The target is the beta subunit of a beta-galactosidase from Spirochaetia, possibly just one domain of it.

Target sequence: MLLDLLDNLEWYRLLHPKMQTVIDILDRSLPYEDAVGQHRVDNLSYQILTYMTDEQGVMQSAAERQLHVMLEGEELFSLQDDGQPLVVARFTVSSFVLVAKGEVYRHQQVLNTSCAVKKVVFRLPESEL

Starting 63-residue minibinder: NKRRFLLMVRKDKETGNTYFVYMVRDEDTGEDELYLSVYDKNGNLISEREITKDEFIEIIREI

Predicted complex (target, then binder):
């Protein structure tokens, strides 16, 4: 799991061939106007999610490498190891989270008080040319 | 004044080793240094070294 400020996203341009497309989409603010659901731009797949945070949150496994960007709200985001938090992060609008394929994470969990979250999740599989 | 930012955590499930990458920023000079720390399954520090940005990107790809 990688966590950094959204302002630093350009430092990771060489991480993936589609990273520049991610940066361009975010610079144009497209995800802020996109409807909930699946989207594709220049062979880059992304999903717009909305939910309310609660005390439990949701445990998920990453089927592919994923870049999470917070559009509205805030949540606790934790990397899990055998059902225990290995690291817990405050995930807010000013930051992104990169989850590796096969990592188990908990999200949708309340940070301060229950709030509405809107996020974009970009799919960045290893074999994309 | 120096601030520490945890950037990456990853566990290798085969070995049980945990990899940490953190940045140390000198807020007076704006200098940034990156460090890789590796801990074994028992929580013992195996190694710690300064890394470059290019090394960090390769670590993200490999781990």
């Amino acid at each position: 799991m990688l966590l950094d400020l959204l302002d630093n996203l350009e430092w990771y341009r060489l991480l993936h061939p589609k990273m520049q497309t991610v940066i361009d989409i975010l610079d144009r603010s497209l995800p802020y106007e996109d409807a909930v659901g699946q989207h594709r731009v220049d062979n880059l797949s992304y999903q717009i999610l909305t939910y309310m945070t609660d005390e439990q949150g949701v445990m998920q496994s990453a089927a592919e490498r994923q870049l999470h960007v917070m559009l509205e709200g805030e949540e606790l985001f934790s990397l899990q190891d055998d059902g225990q938090p290995l690291v817990v992060a405050r995930f807010t609008v000013s930051s992104f989270v990169l989850v590796a394929k096969g990592e188990v994470y908990r999200h949708q969990q309340v940070l301060n008080t229950s709030c509405a979250v809107k996020k974009v999740v970009f799919r960045l599989p290893e074999s994309e040319l | 004044n120096k601030r520490r930012f945890l950037l990456m955590v990853r566990k290798d499930k085969e070995t049980g080793n945990t990899y940490f990458v953190y940045m140390v920023r000198d807020e007076d000079t704006g200098e940034d240094e990156l460090y890789l720390s590796v801990y074994d399954k028992n929580g013992n520090l195996i190694s710690e070294r300064e890394i470059t940005k290019d090394e960090f990107i390769e670590i993200i790809r490999e781990i």

The target site comprises the N-terminal strand (Met1 to Asp4), nearby strand residues including Leu79, Asp81, Leu86 and Val87, and a helical patch of Trp11, Tyr12, Leu14 and Leu15. The binder's first strand pairs with that N-terminal strand, while its helix lies against the patch. All structures and outcomes here come from computational prediction and assessment of the interface, not from measurement.

## Round 1: L7F, K53R, I57G

In the binder's first strand, Leu7 shares a backbone hydrogen bond with target Leu3. In its helix, Lys53 rests against target Trp11, and Ile57 against Tyr12 and Leu15.

The variant is predicted to perform far worse than the starting design, which remains the running best. No reliable complex emerges. Glycine may strip away packing and weaken the helix, but the three effects cannot be separated.

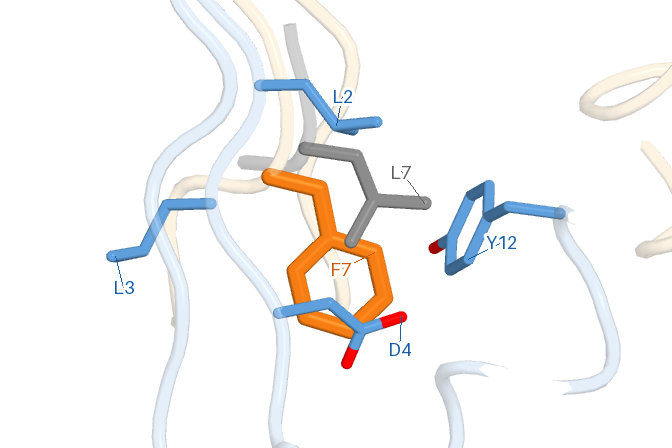
L7F, with the old side chain gray, the new one orange, and target Leu2, Leu3, Asp4 and Tyr12 blue. Only one of the repeated predictions is pictured each time, with dashes for its possible hydrogen bonds; only those that persist from model to model count as bonds in the text.

## Round 2: L7F, R10W, I60Y

Binder Leu7 pairs with target Leu3, and Arg10, further along the strand, grazes target Ala100 and Glu103. The binder's helical Ile60 meets target Tyr12 and Leu15.

Predicted binding worsens sharply. The binder cannot be placed confidently, perhaps because three added aromatic rings crowd the interface.

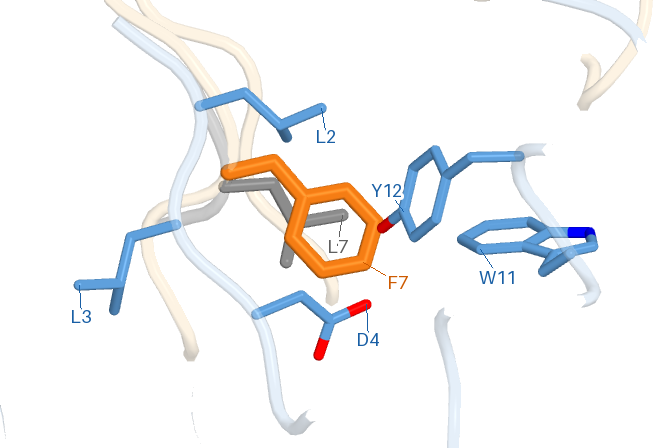
L7F near target Leu2, Leu3, Asp4, Trp11 and Tyr12.

## Round 3: M8Q, R10E, R25I

The binder's first-strand Met8 lies against target Leu2, while Arg10 is peripheral. Its second-strand Arg25 has no consistent partner.

These substitutions are predicted to make it bind much worse. No dependable pose results. Putting polar glutamine against a leucine is one plausible cause.

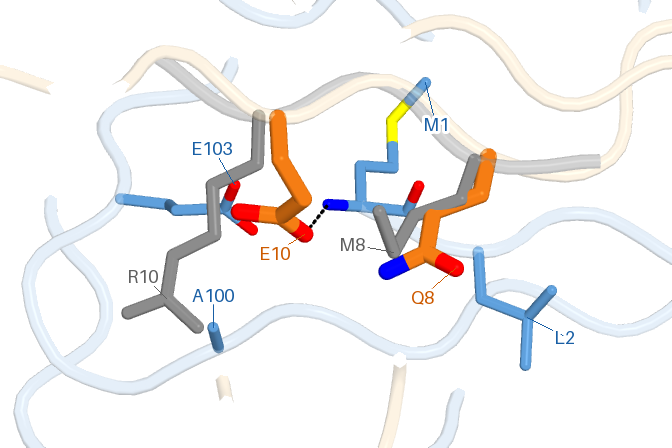
M8Q and R10E with target Met1, Leu2, Ala100 and Glu103.

## Round 4: K53F

Lys53, on the binder helix, leans on target Trp11.

With K53F introduced, predicted affinity rises, and the variant becomes the running best. Phe53 reaches both Trp11 and Tyr12 of the target. A nonpolar ring probably suits this aromatic pair better than a flexible, charged chain.

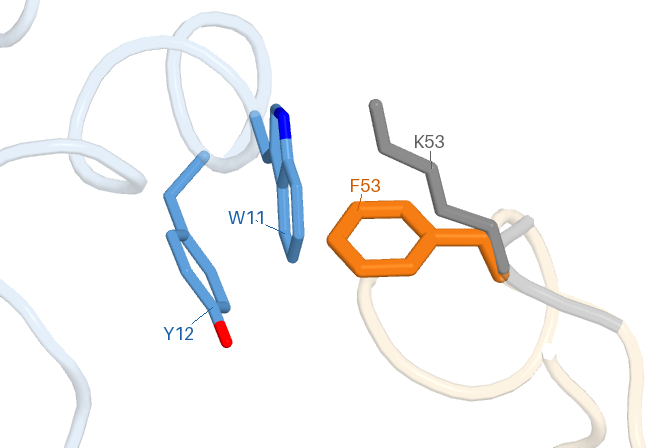
K53F beside target Trp11 and Tyr12.

## Round 5: L7D, F53W, R61T

Binder Leu7 now touches target Asp4 besides pairing with Leu3. On the binder helix, Phe53 meets the aromatic pair, and Arg61 hydrogen-bonds to the backbone of target Leu14 and Leu15.

The computed binding call is a large loss. Asp7 keeps the backbone bond but loses target Asp4, Trp53 retains both aromatic partners, and Thr61 makes only glancing contact. Binder Phe5 and Leu6 gain contacts near the target's N-terminus. Repulsion between the aspartates is a likely contributor.

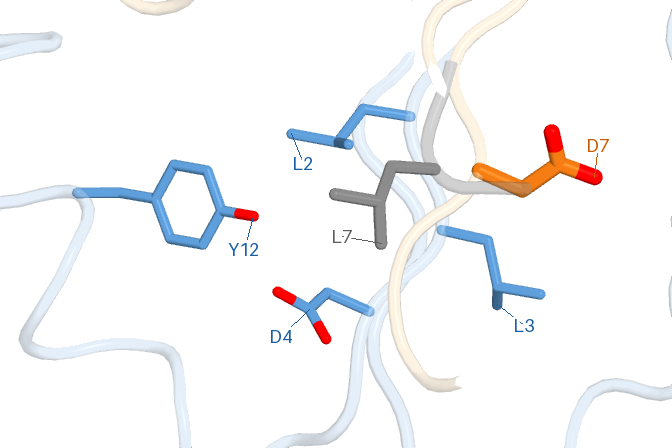
L7D with target Leu2, Leu3, Asp4 and Tyr12.

## Round 6: L7F, V9Y, I60R

Binder Leu7 and Val9 pair with target Leu3 and Met1, and the valine also nestles against target Leu86 and Val87. Binder Ile60 covers target Tyr12 and Leu15.

This variant is expected to perform far worse than the running best. It has no trustworthy pose. Tyrosine may overfill the valine's space, and arginine may bury a charge.

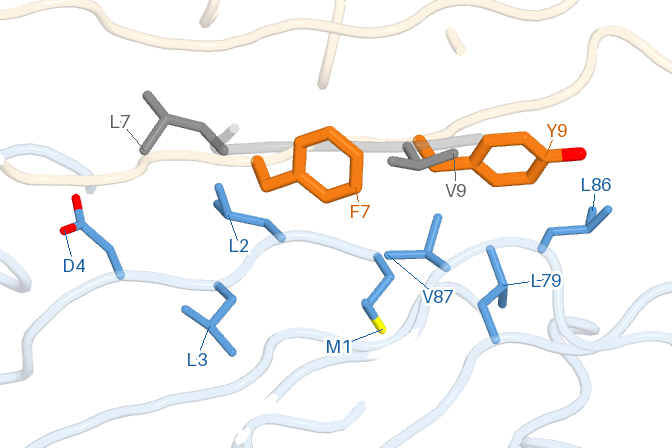
V9Y and L7F with target Met1 to Asp4, Leu79, Leu86 and Val87.

## Round 7: L7I

Binder Leu7 contacts target Asp4 and pairs with Leu3.

Modelled binding with L7I worsens. Ile7 preserves the backbone bond but no longer touches target Asp4. The side chains are isomers, so shape probably matters: isoleucine branches closer to the backbone.

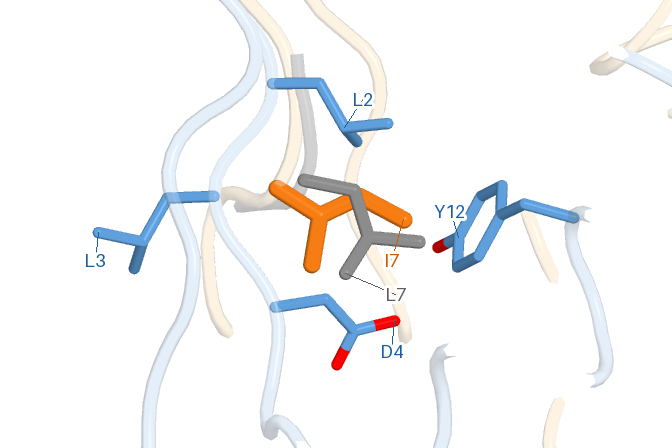
L7I alongside target Leu2, Leu3, Asp4 and Tyr12.

## Round 8: K13R, R25E, F56S

The binder's loop residue Lys13 brushes target Gly102, and its Arg25 brushes target Trp11. Its helical Phe56 sits against target Leu2 and Tyr12.

The prediction is that it binds the target much worse. None of the new residues holds a contact, and binder Met8 loses target Leu2, although binder Leu6, Val9 and Ile60 gain partners. Removing the ring that bridges the target's strand and helix seems the likeliest cause.

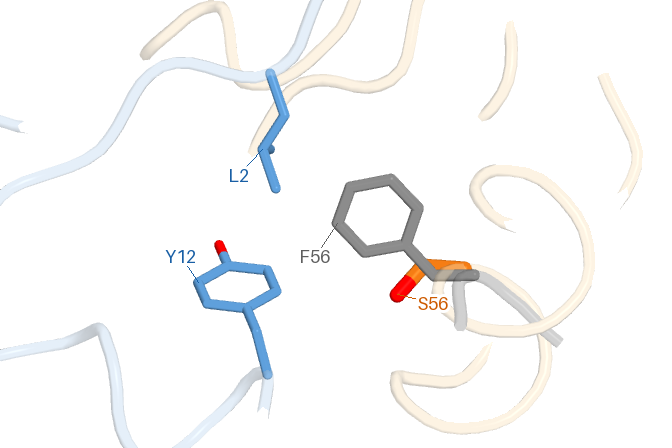
F56S beside target Leu2 and Tyr12.

## Round 9: F56W, I57E, R61H

On the binder helix, Phe56 touches target Leu2 and Tyr12, Ile57 touches that same tyrosine, and Arg61 bonds to the backbone of target Leu14 and Leu15.

With these substitutions, computed affinity falls steeply. Trp56 keeps its partners and His61 bonds to and rests on target Leu14, but Glu57 disengages and binder Phe53 loses the aromatic pair. Added bulk or charge may displace the helix.

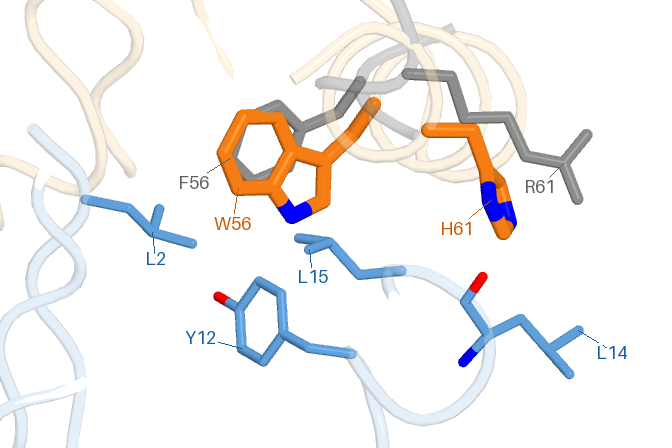
R61H and F56W with target Leu2, Tyr12, Leu14 and Leu15, the old binder overlaid on the new pose.

## Round 10: L6F, L7R, I63L

The binder's first-strand Leu6 only skims target Leu3 and Val87. Its Leu7 meets target Leu3 and Asp4, and its terminal Ile63 touches target Ala100.

The predicted binding call is a gain, and all three substitutions join the running best. Phe6 settles against target Met1, Leu3 and Val87, while Arg7 keeps the backbone bond and adds a salt bridge to target Asp4. Leu63 loses contact, and binder Ile60 gains target Leu2. Fuller packing and complementary charge may both help, though neither is isolated.

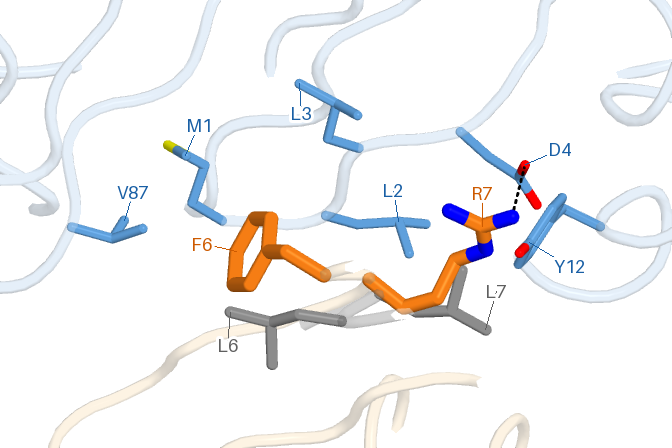
L7R and L6F with target Met1 to Asp4, Tyr12 and Val87.

## Round 11: I57M

Binder Ile57 lies against target Tyr12 and Leu15.

The variant is predicted to perform on par with the running best and is not carried forward. Met57 keeps both contacts, suggesting that this position tolerates another hydrophobic chain of similar size.

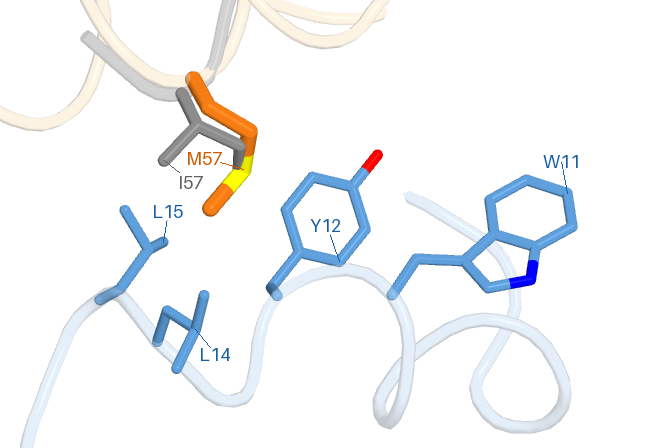
I57M with target Trp11, Tyr12, Leu14 and Leu15.

## Round 12: R7P, K13M, F53V

Binder Arg7 supplies a backbone bond and the salt bridge, Lys13 grazes target Gly102, and Phe53 covers the target's aromatic pair.

Computed binding worsens greatly. No credible complex is found. Proline lacks the amide hydrogen used in strand pairing, and valine may be too short for the aromatic pair.

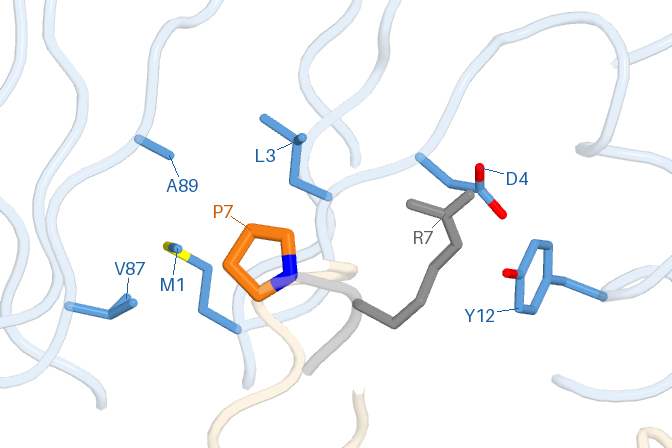
R7P with target Met1, Leu3, Asp4, Tyr12, Val87 and Ala89.

## Round 13: V9R, F56M, I60F

Binder Val9 sits among target Leu79, Leu86 and Val87. Binder Phe56 and Ile60 share target Leu2 and Tyr12, with the isoleucine also reaching Leu15.

The substitutions are expected to make the design bind far worse. Its placement is uncertain. A long, charged arginine in the valine's hydrophobic niche is a plausible cause, though the helix changes may contribute.

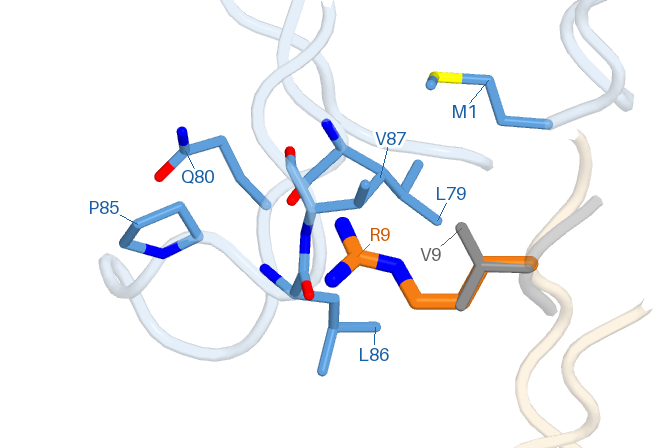
V9R overlaid on the earlier pose, with target Met1, Leu79, Gln80, Pro85, Leu86 and Val87.

## Round 14: R61K

Binder Arg61 hydrogen-bonds to the backbone of target Leu14.

With R61K introduced, predicted affinity holds about steady, and the running best is unchanged. Lys61 trades the bond for packing against target Leu14 and Leu15, so that bond appears dispensable.

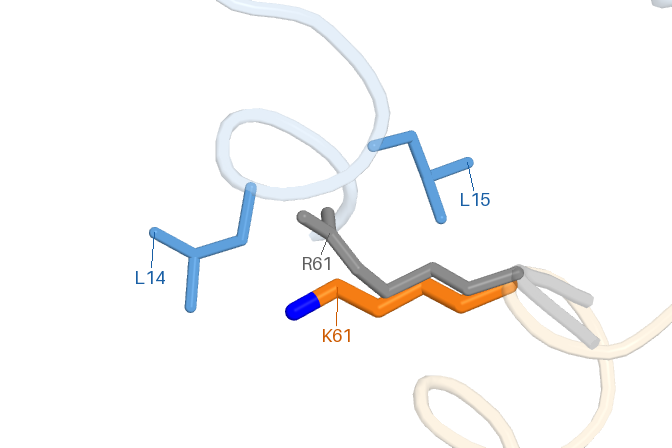
R61K beside target Leu14 and Leu15.

## Round 15: T18V, F20Y, R61M

In the binder's second strand, Thr18 has no regular partner and Phe20 just reaches target Leu86. Binder Arg61 bonds to target Leu14.

The modelled binding call is a gain, making this the running best. Val18 presses against target Leu86 and Tyr20 hydrogen-bonds to its backbone, while Met61 only brushes target Leu14 and Leu15. The benefit probably comes from engaging the second strand.

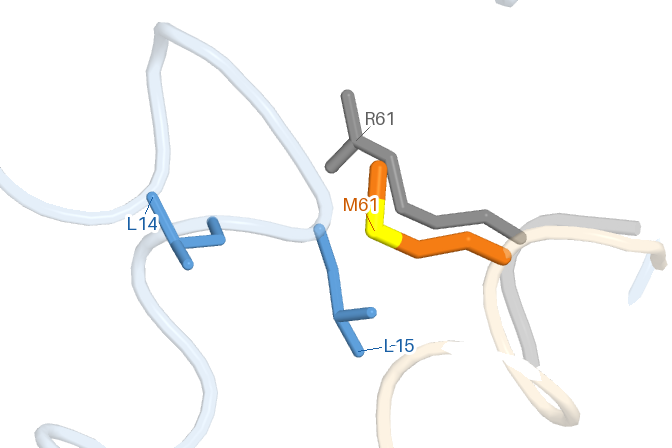
R61M beside target Leu14 and Leu15.

## Round 16: R3E, Y20F, E62Q

Binder Tyr20 bonds to target Leu86. The binder's Arg3, in the first strand, and Glu62, in the helix, make no lasting contact.

The variant is predicted to perform worse than the running best. Phe20 loses the hydrogen bond, binder Val18 loses target Leu86, and the other two substituted positions stay unengaged. This suggests the tyrosine hydroxyl matters, although charge effects cannot be excluded.

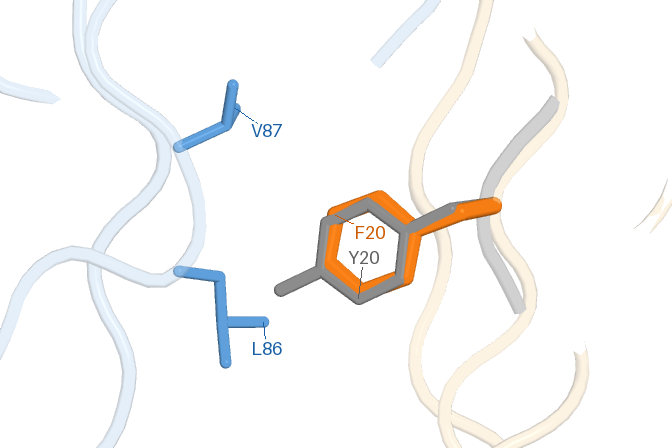
Y20F beside target Leu86 and Val87.

## Final design

The overall best comes from round 15 and carries L6F, L7R, T18V, F20Y, K53F, R61M and I63L. It is predicted to bind far better than the start, with a confidently modelled interface.

Final sequence: NKRRFFRMVRKDKETGNVYYVYMVRDEDTGEDELYLSVYDKNGNLISEREITFDEFIEIIMEL

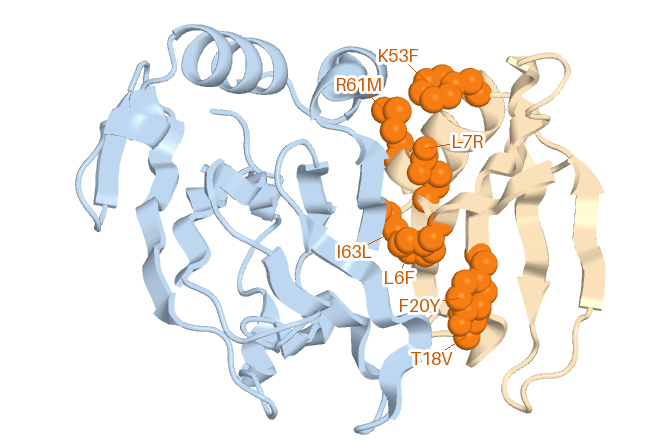
The final complex, with the target pale blue, the binder pale orange and side chains that differ from the start as orange spheres.

## What this target wants

The predictions favor a binder strand whose positions 7 and 9 pair with the backbone of target Leu3 and Met1. Along it, they favor an aromatic at 6, arginine at 7 facing target Asp4, and hydrophobic Met8 and compact Val9, with Lys11 retaining its salt bridge to target Asp81. On the second strand, valine at 18 and tyrosine at 20 suit target Leu86.

On the binder helix, they favor phenylalanines at 53 and 56 and medium-sized hydrophobic chains at 57 and 60, gathered around target Tyr12. Position 61 appears more forgiving.

They disfavor isoleucine at binder position 7. Judging only from combined substitutions, they also argue against aspartate, proline or phenylalanine there, bulky or charged residues at 9 and 60, and small or polar replacements at 8, 56 and 57.